Client: The target is a bacterial dinitrogenase iron-molybdenum cofactor biosynthesis domain-containing protein.

Target sequence: MKLCIPTTSDEGLAAPVSGHFGRAPFYSFVDTESGAVDAVPNPGHEAVHPPDLVLGHTPGAVAVRGMGRGAYRRLSERGVRVLATGERDVESTLRAYRAGELKELDESELHAGGHH

Starting antibody Fv, numbered sequentially along each chain: VH: EVKLHQSGAELVNPGASVKISCKAPGYTSTNFLIEWVKQRPGHGLEWIGEIYQALGLINYNEKFKDKATFTADTSSNTAYMQLSSLTSDDSAVYYCAKITRNYWGQGTTVTVSS VL: DIELTQSPSSMYASLGERVTITCKASQDIREFLNWFQQKPGKSPKTLIYHTEYKADGVPSRFSGSGSGQDYSLIISSLEFEDMGIYYCLQKASKEKTFGGGTKLELK

The predicted pose of the binder on its target:
């Protein structure tokens, strides 16, 4: 299965998790069986909306520190699982995923915007 | 580092077309974002546009939308830019790049004769 | 279109000096800003992507910062090889734009 993680670099397993989904410099796609990583750059927000960029790479799940409600809905409608990661990098996120330790987010846990 | 390799210099007549190639030796992936950049002698850089083959994404700078056409050949990992209806204002060095990865082509000089 | 104004347009600096080059956008570009270096007769080279992240192989003396409309490239200690022209590029819109460039010359 392909797991998408927003990252601040294209360094593979060592790439740090980005605190932002939509403004992440890269999206790292990890094969959860082999551990192989393919990172793609964010071409810019208006060039393609981030959830549509991610969907174009056909992940089964995304692991994020946070996400907007619009992006969540767009991914969920296409059958992509949305998971929370508190991990530092791709490797530790993958390890937590394999251990079943990543919590699924639901819409009630996401930012509505406008408050902080 | 893997470099982008561009086709050679072109000397052409006004009104002609040219097609510049941009190949990534050692890469066979179609997931690369390729951007095209123009630089006239003594001038700065101008962004022409981009192609991201895996997403079917092509964006042009409005100034170049009737001048440049992007294509790609996935079997050879080669991107192309065709410039049409050439005038003296099109005389420049043209670069292809994977800007975020610091992969830039060596540049292709196009000279439009008088 | 989003316009980028680079300052200064040119400057002289001494070896070892801290150099700051700025790029001001006509609107908020949400940190979608890259920095490039072009040495005479060479292709451009990416230095910084997404405001603060160094591209592969870029020396530690280069750094970037900024938010909103205001962005900076910093060279902490100028070296002889840093001579050239520096450009910013915004990637916040579909139509990306370069700044006008900053020529950096050694004194």
């Amino acid at each position: 299965m392909k797991l998408c993680i927003p990252t601040t670099s294209d360094e593979g397993l060592a790439a740090p998790v980005s605190g932002h989904f939509g403004r992440a410099p890269f999206y790292s796609f990890v094969d959860t069986e082999s551990g192989a990583v393919d990172a793609v750059p964010n071409p810019g927000h208006e060039a393609v909306h981030p959830p549509d960029l991610v969907l174009g790479h056909t992940p089964g799940a995304v692991a994020v520190r946070g996400m907007g409600r619009g992006a969540y809905r767009r991914l969920s409608e296409r059958g992509v699982r949305v998971l929370a990661t508190g991990e530092r990098d791709v490797e530790s996120t993958l390890r937590a995923y394999r251990a079943g330790e990543l919590k699924e987010l639901d819409e009630s846990e996401l930012h509505a915007g406008g408050h902080h | 580092e893997v470099k982008l390799h561009q086709s050679g210099a072109e000397l052409v007549n006004p009104g002609a077309s040219v097609k510049i190639s941009c190949k990534a030796p050692g890469y066979t992936s179609t997931n690369f974002l390729i951007e095209w950049v123009k630089q006239r002698p003594g001038h700065g850089l101008e962004w022409i546009g981009e192609i991201y083959q895996a997403l079917g994404l092509i964006n042009y700078n409005e100034k170049f939308k009737d001048k440049a056409t992007f294509t790609a050949d996935t079997s050879s990992n080669t991107a192309y830019m065709q410039l049409s209806s050439l005038t003296s204002d099109d005389s420049a060095v043209y670069y292809c790049a994977k800007i975020t990865r610091n992969y830039w082509g060596q540049g292709t000089t196009v000279t439009v004769s008088s | 279109d989003i316009e980028l104004t680079q300052s200064p347009s040119s400057m002289y600096a001494s070896l070892g000096e801290r150099v700051t080059i700025t790029c001001k956008a006509s609107q908020d570009i949400r940190e979608f800003l890259n920095w490039f270096q072009q040495k005479p007769g060479k292709s451009p080279k990416t230095l910084i992507y997404h405001t603060e992240y160094k591209a592969d192989g870029v020396p530690s003396r280069f750094s970037g910062s900024g938010s909103g409309q205001d962005y900076s490239l910093i060279i902490s200690s100028l070296e002889f090889e840093d001579m050239g022209i520096y450009y910013c590029l915004q990637k916040a819109s579909k139509e990306k734009t370069f700044g006008g460039g900053t020529k950096l010359e050694l004194k």

Consultant: All the structures and binding effects here are computed predictions, not laboratory measurements.

Client: Light-chain R30, in CDR-L1, packs against and hydrogen-bonds to target H45 and forms a salt bridge with E46. Gain, loss or no change from R30E?

Consultant: No change is predicted, so the starting design remains the current lead. Glutamate still hydrogen-bonds to H45 but gives up the packing and the salt bridge. Since even a charge reversal is tolerated, that bridge probably contributes little.

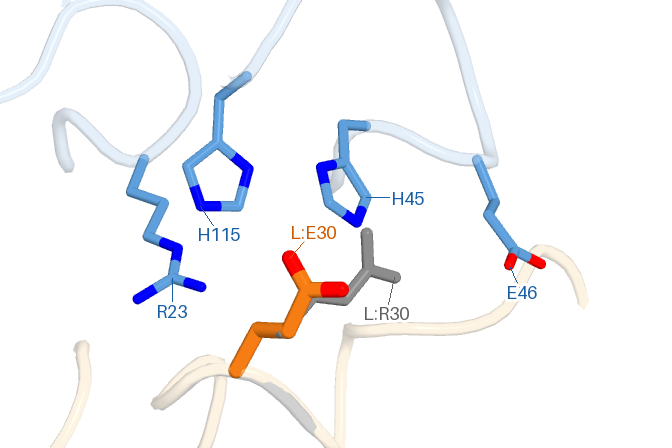
Light-chain R30E beside target R23, H45 and E46, with the old side chain gray, the new one orange and the target's residues blue. Each close-up shows one of several predicted models, with close polar atoms joined by dashes; only those that persist from model to model count as bonds in the text.

Client: Heavy-chain L57, in CDR-H2, rests on target A47. Would L57I bind more weakly than the current lead, or more strongly?

Consultant: Probably neither; the predictions are roughly equal, and the lead stands. Isoleucine rests on target V48 instead, apparently trading one small hydrophobic contact for another.

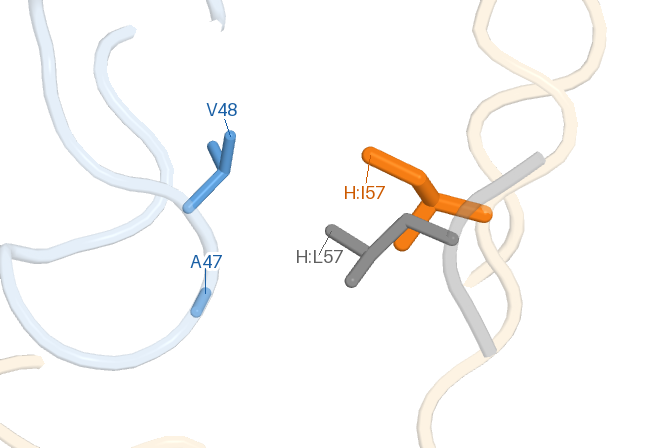
Heavy-chain L57I with target A47 and V48.

Client: Light-chain Y53, in CDR-L2, lies against target T8 and P25, and light-chain K94, in CDR-L3, against E46. Does combining Y53S and K94R improve or worsen binding?

Consultant: It greatly worsens predicted binding, and no reliable binding position emerges. Serine is too small to cover a proline as an aromatic ring does, which may matter, but either mutation could be responsible.

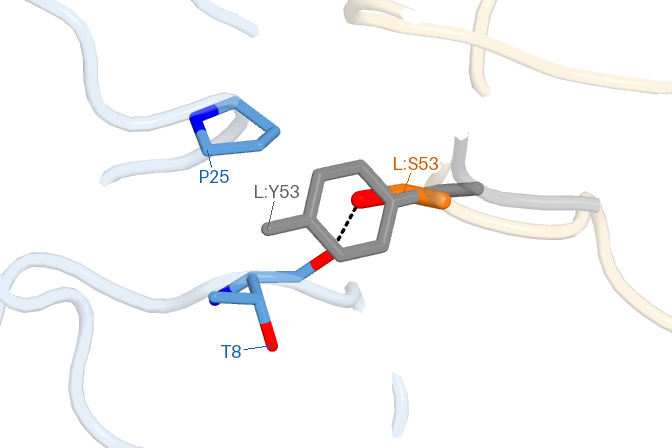
Light-chain Y53S with target T8 and P25.

Client: Light-chain S93, in CDR-L3, only grazes target E46. Is the S93D version a better binder than the current lead?

Consultant: No, it is predicted to be far poorer, with no dependable modelled complex. Aspartate would put a negative charge near E46, so repulsion is a plausible cause. Even a marginal contact can restrict what fits.

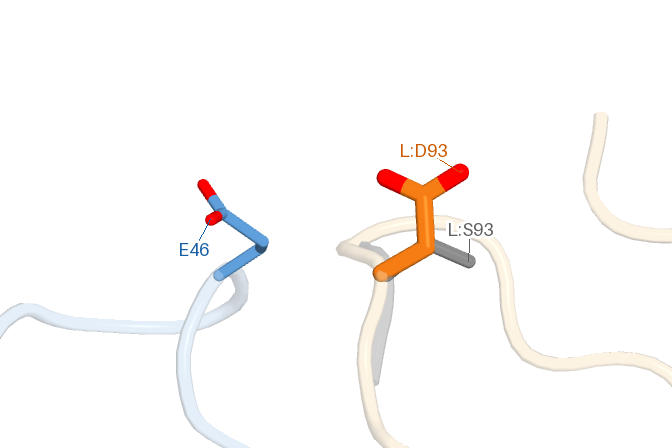
Light-chain S93D with target E46.

Client: Light-chain F32, in CDR-L1, packs against target R23, G44 and H45. Can I order F32L without worrying about losing binding?

Consultant: No, predicted binding drops sharply, and the antibody's placement becomes uncertain. Leucine is hydrophobic too, but in this design it may be a poor substitute for a flat ring against those loop residues.

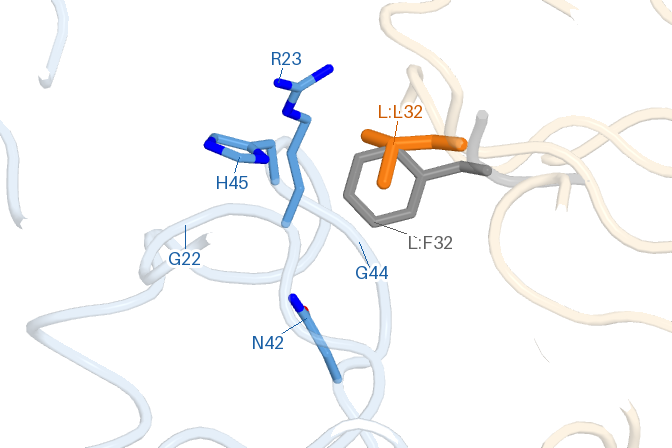
Light-chain F32L with target R23, G44 and H45.

Client: Take the same light-chain phenylalanine, against target R23, G44 and H45. Gain, loss or no change from F32N?

Consultant: A large predicted loss, again without a trustworthy structure. Asparagine is smaller and polar, so it presumably cannot supply the ring's broad packing surface.

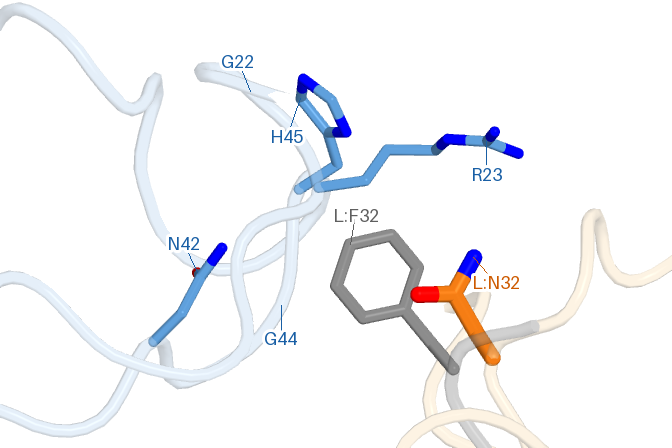
Light-chain F32N with target R23, G44 and H45.

Client: Light-chain R30 contacts target H45 and E46, while light-chain K96, in CDR-L3, hydrogen-bonds to the backbone of P43. Would R30N with K96N bind more weakly or more strongly?

Consultant: More weakly, by prediction. N30 just brushes target R23, N96 has no consistent contact, and light-chain K94 leaves E46. Position 30 tolerates glutamate, so I suspect asparagine at 96 is too short to reach the backbone, though this design cannot separate the two mutations.

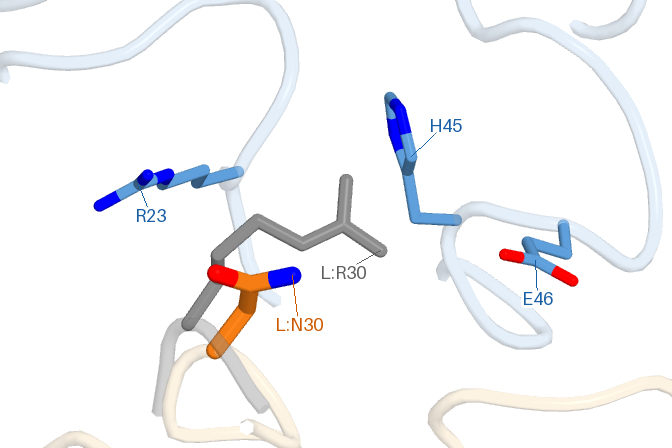
Light-chain R30N with target R23, H45 and E46.

Client: Heavy-chain R101, in CDR-H3, packs on target D10 and forms a salt bridge with it. Light-chain F32 covers R23, G44 and H45. Does R101P together with F32L improve or worsen binding?

Consultant: Neither; the prediction looks neutral, and the starting design still leads. P101 packs against target D10 and F26, while L32 only skims R23 and H45. Light-chain K91 gains a hydrogen bond to the backbone of target N42. Because F32L alone fares so badly, the proline seems to compensate, perhaps through its added packing or by stiffening the loop. So neither the ring nor the D10 salt bridge looks indispensable in every setting.

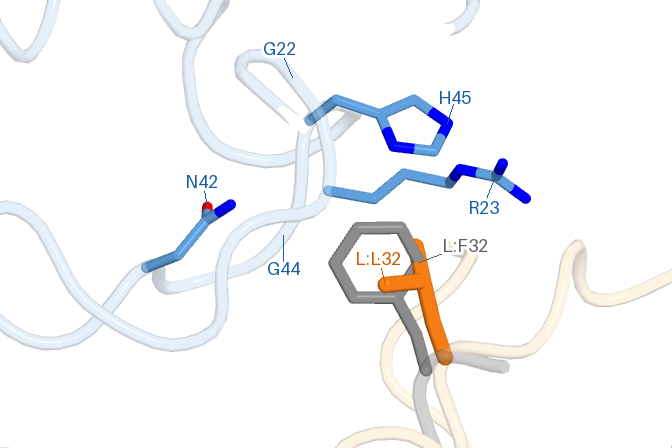
Light-chain F32L with target R23, G44 and H45.

Client: The current lead still has light-chain F32 against target R23, G44 and H45. Is the F32Y version a better binder?

Consultant: No, it is predicted to be much poorer, and no convincing complex forms. Tyrosine adds only a hydroxyl, which may crowd the site or be buried without a partner. An aromatic ring alone is apparently not enough.

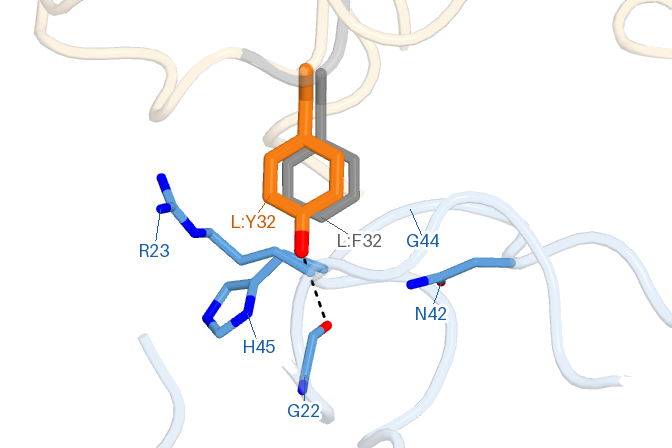
Light-chain F32Y with target R23, G44 and H45.

Client: Heavy-chain N31, in CDR-H1, hydrogen-bonds to target D38. Can I order N31L without losing binding?

Consultant: Yes, predicted binding holds steady, though the lead is unchanged. Leucine makes no lasting target contact, and light-chain F32 and H50 lose their packing on target H45 and R23, respectively. The D38 bond seems dispensable, perhaps because water can satisfy that aspartate just as well.

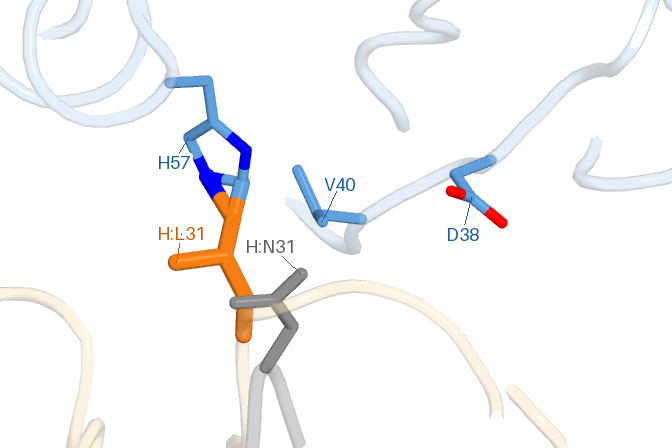
Heavy-chain N31L with target D38, V40 and H57.

Client: In CDR-L2, light-chain H50 hydrogen-bonds to the backbone of target R23 and packs on R23 and P25. Light-chain Y53 covers T8 and P25. Gain, loss or no change from H50E with Y53H?

Consultant: A large predicted loss, leaving no credible binding position. Glutamate might seem suited to a nearby arginine, but it normally cannot donate a hydrogen bond as histidine can, and the pair changes both rings on P25. Both designs that replace Y53 fare badly, although neither isolates it.

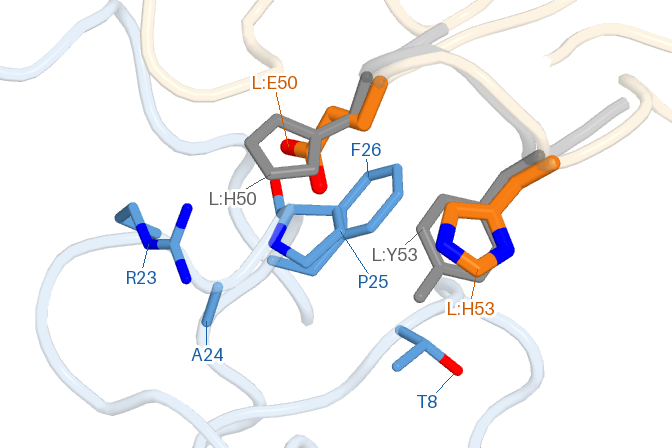
Light-chain H50E and Y53H laid onto the earlier design's pose, with target T8, R23, P25 and F26.

Client: Light-chain E52, also in CDR-L2, has no stable contact with the target. Would E52F bind more weakly or more strongly?

Consultant: More strongly, by prediction, and it becomes the current lead. Phenylalanine makes no stable contact either. Elsewhere, heavy-chain N31 gains a hydrogen bond to target H57 and light-chain K91 one to the backbone of N42, while light-chain H50 stops packing on R23. The K91 bond also appears in neutral designs, so the contacts do not clearly explain the gain. The effect may be indirect, through loop shape or charge.

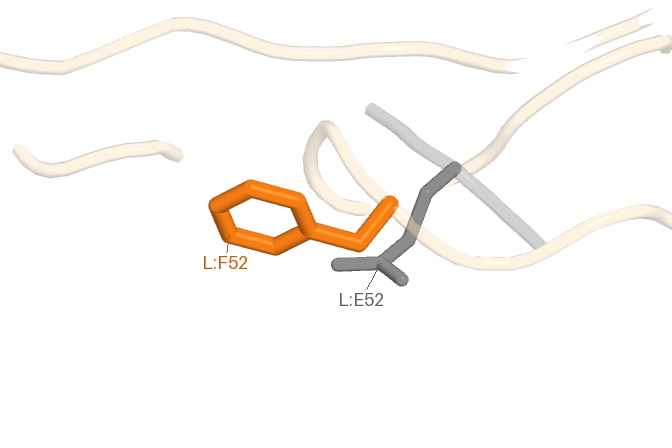
Light-chain E52F, with no target residue close enough to be drawn.

Client: Heavy-chain T100, in CDR-H3, packs against target F26. With E52F in place, does T100H improve or worsen binding?

Consultant: It improves predicted binding, so the current lead now carries both mutations. Histidine keeps the F26 contact, adds packing on target P41 and hydrogen-bonds to the backbone of N42, although heavy-chain N31 comes away from V40. The larger, polar ring probably bridges a gap that threonine cannot span.

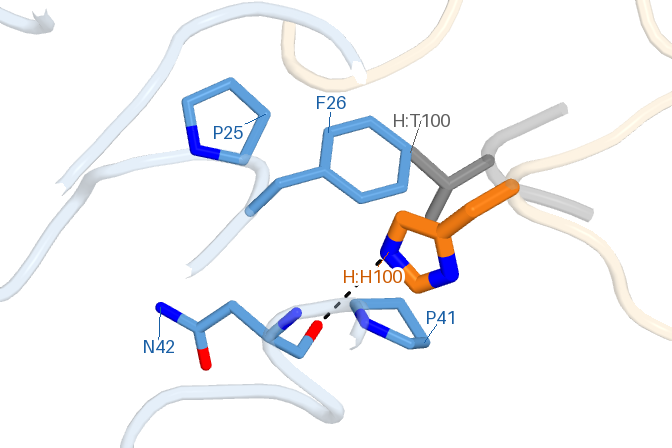
Heavy-chain T100H with target F26, P41 and N42.

Client: In this lead, light-chain R30 packs against and hydrogen-bonds to target H45. Is the R30L version a better binder?

Consultant: No, they are predicted to be on par, and the lead keeps arginine. Leucine packs on target R23 and H45, and light-chain K91 gains a backbone-to-backbone hydrogen bond with H45. These contacts may simply offset the lost side-chain bond.

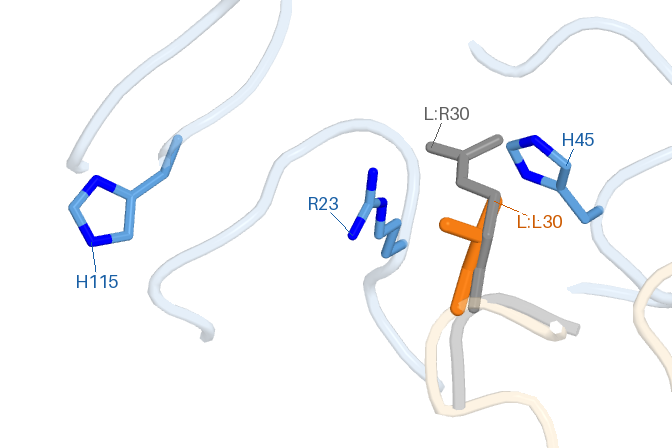
Light-chain R30L with target R23 and H45.

Client: For that same light-chain arginine on target H45, can I order R30W without losing binding?

Consultant: Yes, binding is expected to hold steady, with no change of lead. Tryptophan also lies against target R23 and H45. With charged, aliphatic and bulky aromatic residues all tolerated, this position probably has room to spare and adds little.

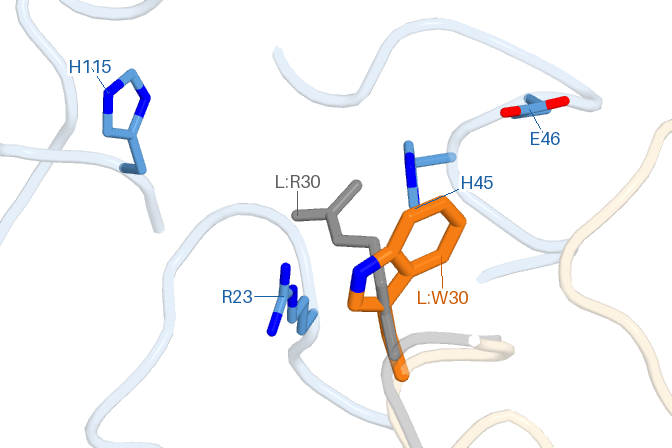
Light-chain R30W with target R23, H45 and E46.

Client: Light-chain R30 contacts target H45, and light-chain K91, in CDR-L3, hydrogen-bonds to the backbone of N42. Gain, loss or no change from R30L with K91Y?

Consultant: A predicted gain, and both mutations enter the current lead. L30 rests on target R23, and Y91 packs on P43 and G44. On the heavy chain, N31 regains target V40 and R101 hydrogen-bonds to the backbone of A39, while L33 loses P43 and H100 loses F26. R30L alone is neutral, which points to the tyrosine. Glycine has no side chain, so a flat ring can probably settle close against this proline-glycine stretch.

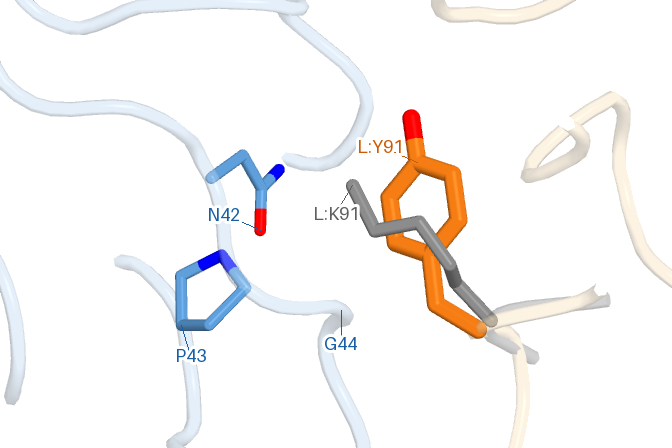
Light-chain K91Y with target N42, P43 and G44.

Client: Heavy-chain H100 now packs on target P41, and light-chain Y91 on P43 and G44. Would heavy-chain H100S with light-chain Y91K bind more weakly or more strongly?

Consultant: Far more weakly, by prediction, so neither is kept. S100 touches target F26 instead of P41. K91 packs on G44 and hydrogen-bonds to the backbone at N42 and H45, while heavy-chain L55 loses target V48. Restoring lysine undoes the previous gain, and the size of the drop suggests serine costs something too. The added hydrogen bonds apparently cannot replace two rings against the target's prolines.

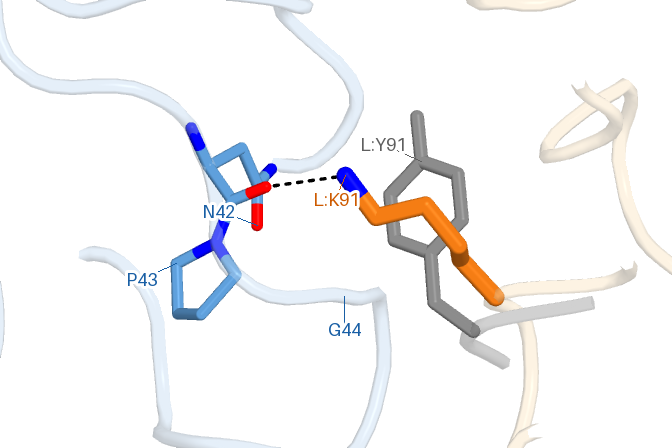
Light-chain Y91K with target N42, P43 and G44.

Client: Which design is best overall?

Consultant: The one with heavy-chain T100H and light-chain R30L, E52F and K91Y. It is predicted to bind far better than the start, with a confidently modelled interface.

Its sequence is: VH: EVKLHQSGAELVNPGASVKISCKAPGYTSTNFLIEWVKQRPGHGLEWIGEIYQALGLINYNEKFKDKATFTADTSSNTAYMQLSSLTSDDSAVYYCAKIHRNYWGQGTTVTVSS VL: DIELTQSPSSMYASLGERVTITCKASQDILEFLNWFQQKPGKSPKTLIYHTFYKADGVPSRFSGSGSGQDYSLIISSLEFEDMGIYYCLQYASKEKTFGGGTKLELK

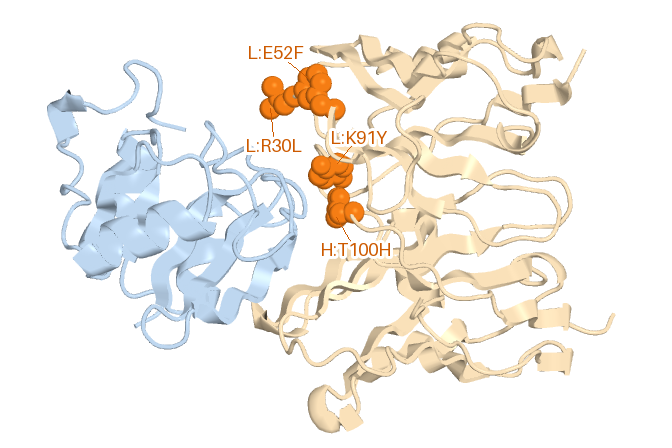
The whole final complex, with the target pale blue, the binder pale orange and the side chains that differ from the start as orange spheres.

Client: What does this target want from a binder?

Consultant: The predictions favor rings against its prolines and neighboring loop residues. That means heavy-chain H100 on target P41, light-chain Y91 on P43 and G44, and light-chain F32 on R23, G44 and H45. Light-chain Y49, H50 and Y53 surround target P25 and look worth keeping, as does light-chain K96 reaching the P43 backbone, though none is tested alone. Light-chain F52 is favored for unclear reasons.

Heavy-chain N31, Y52 and L55 meet the target's helix around H57, and heavy-chain R101 pairs with D10. There appears to be latitude at light-chain 30 and heavy-chain 31 and 57.

The predictions argue against aspartate at light-chain 93 beside target E46, against swapping light-chain F32 alone for leucine, asparagine or even tyrosine, and against giving up the rings at heavy-chain 100 and light-chain 91 together.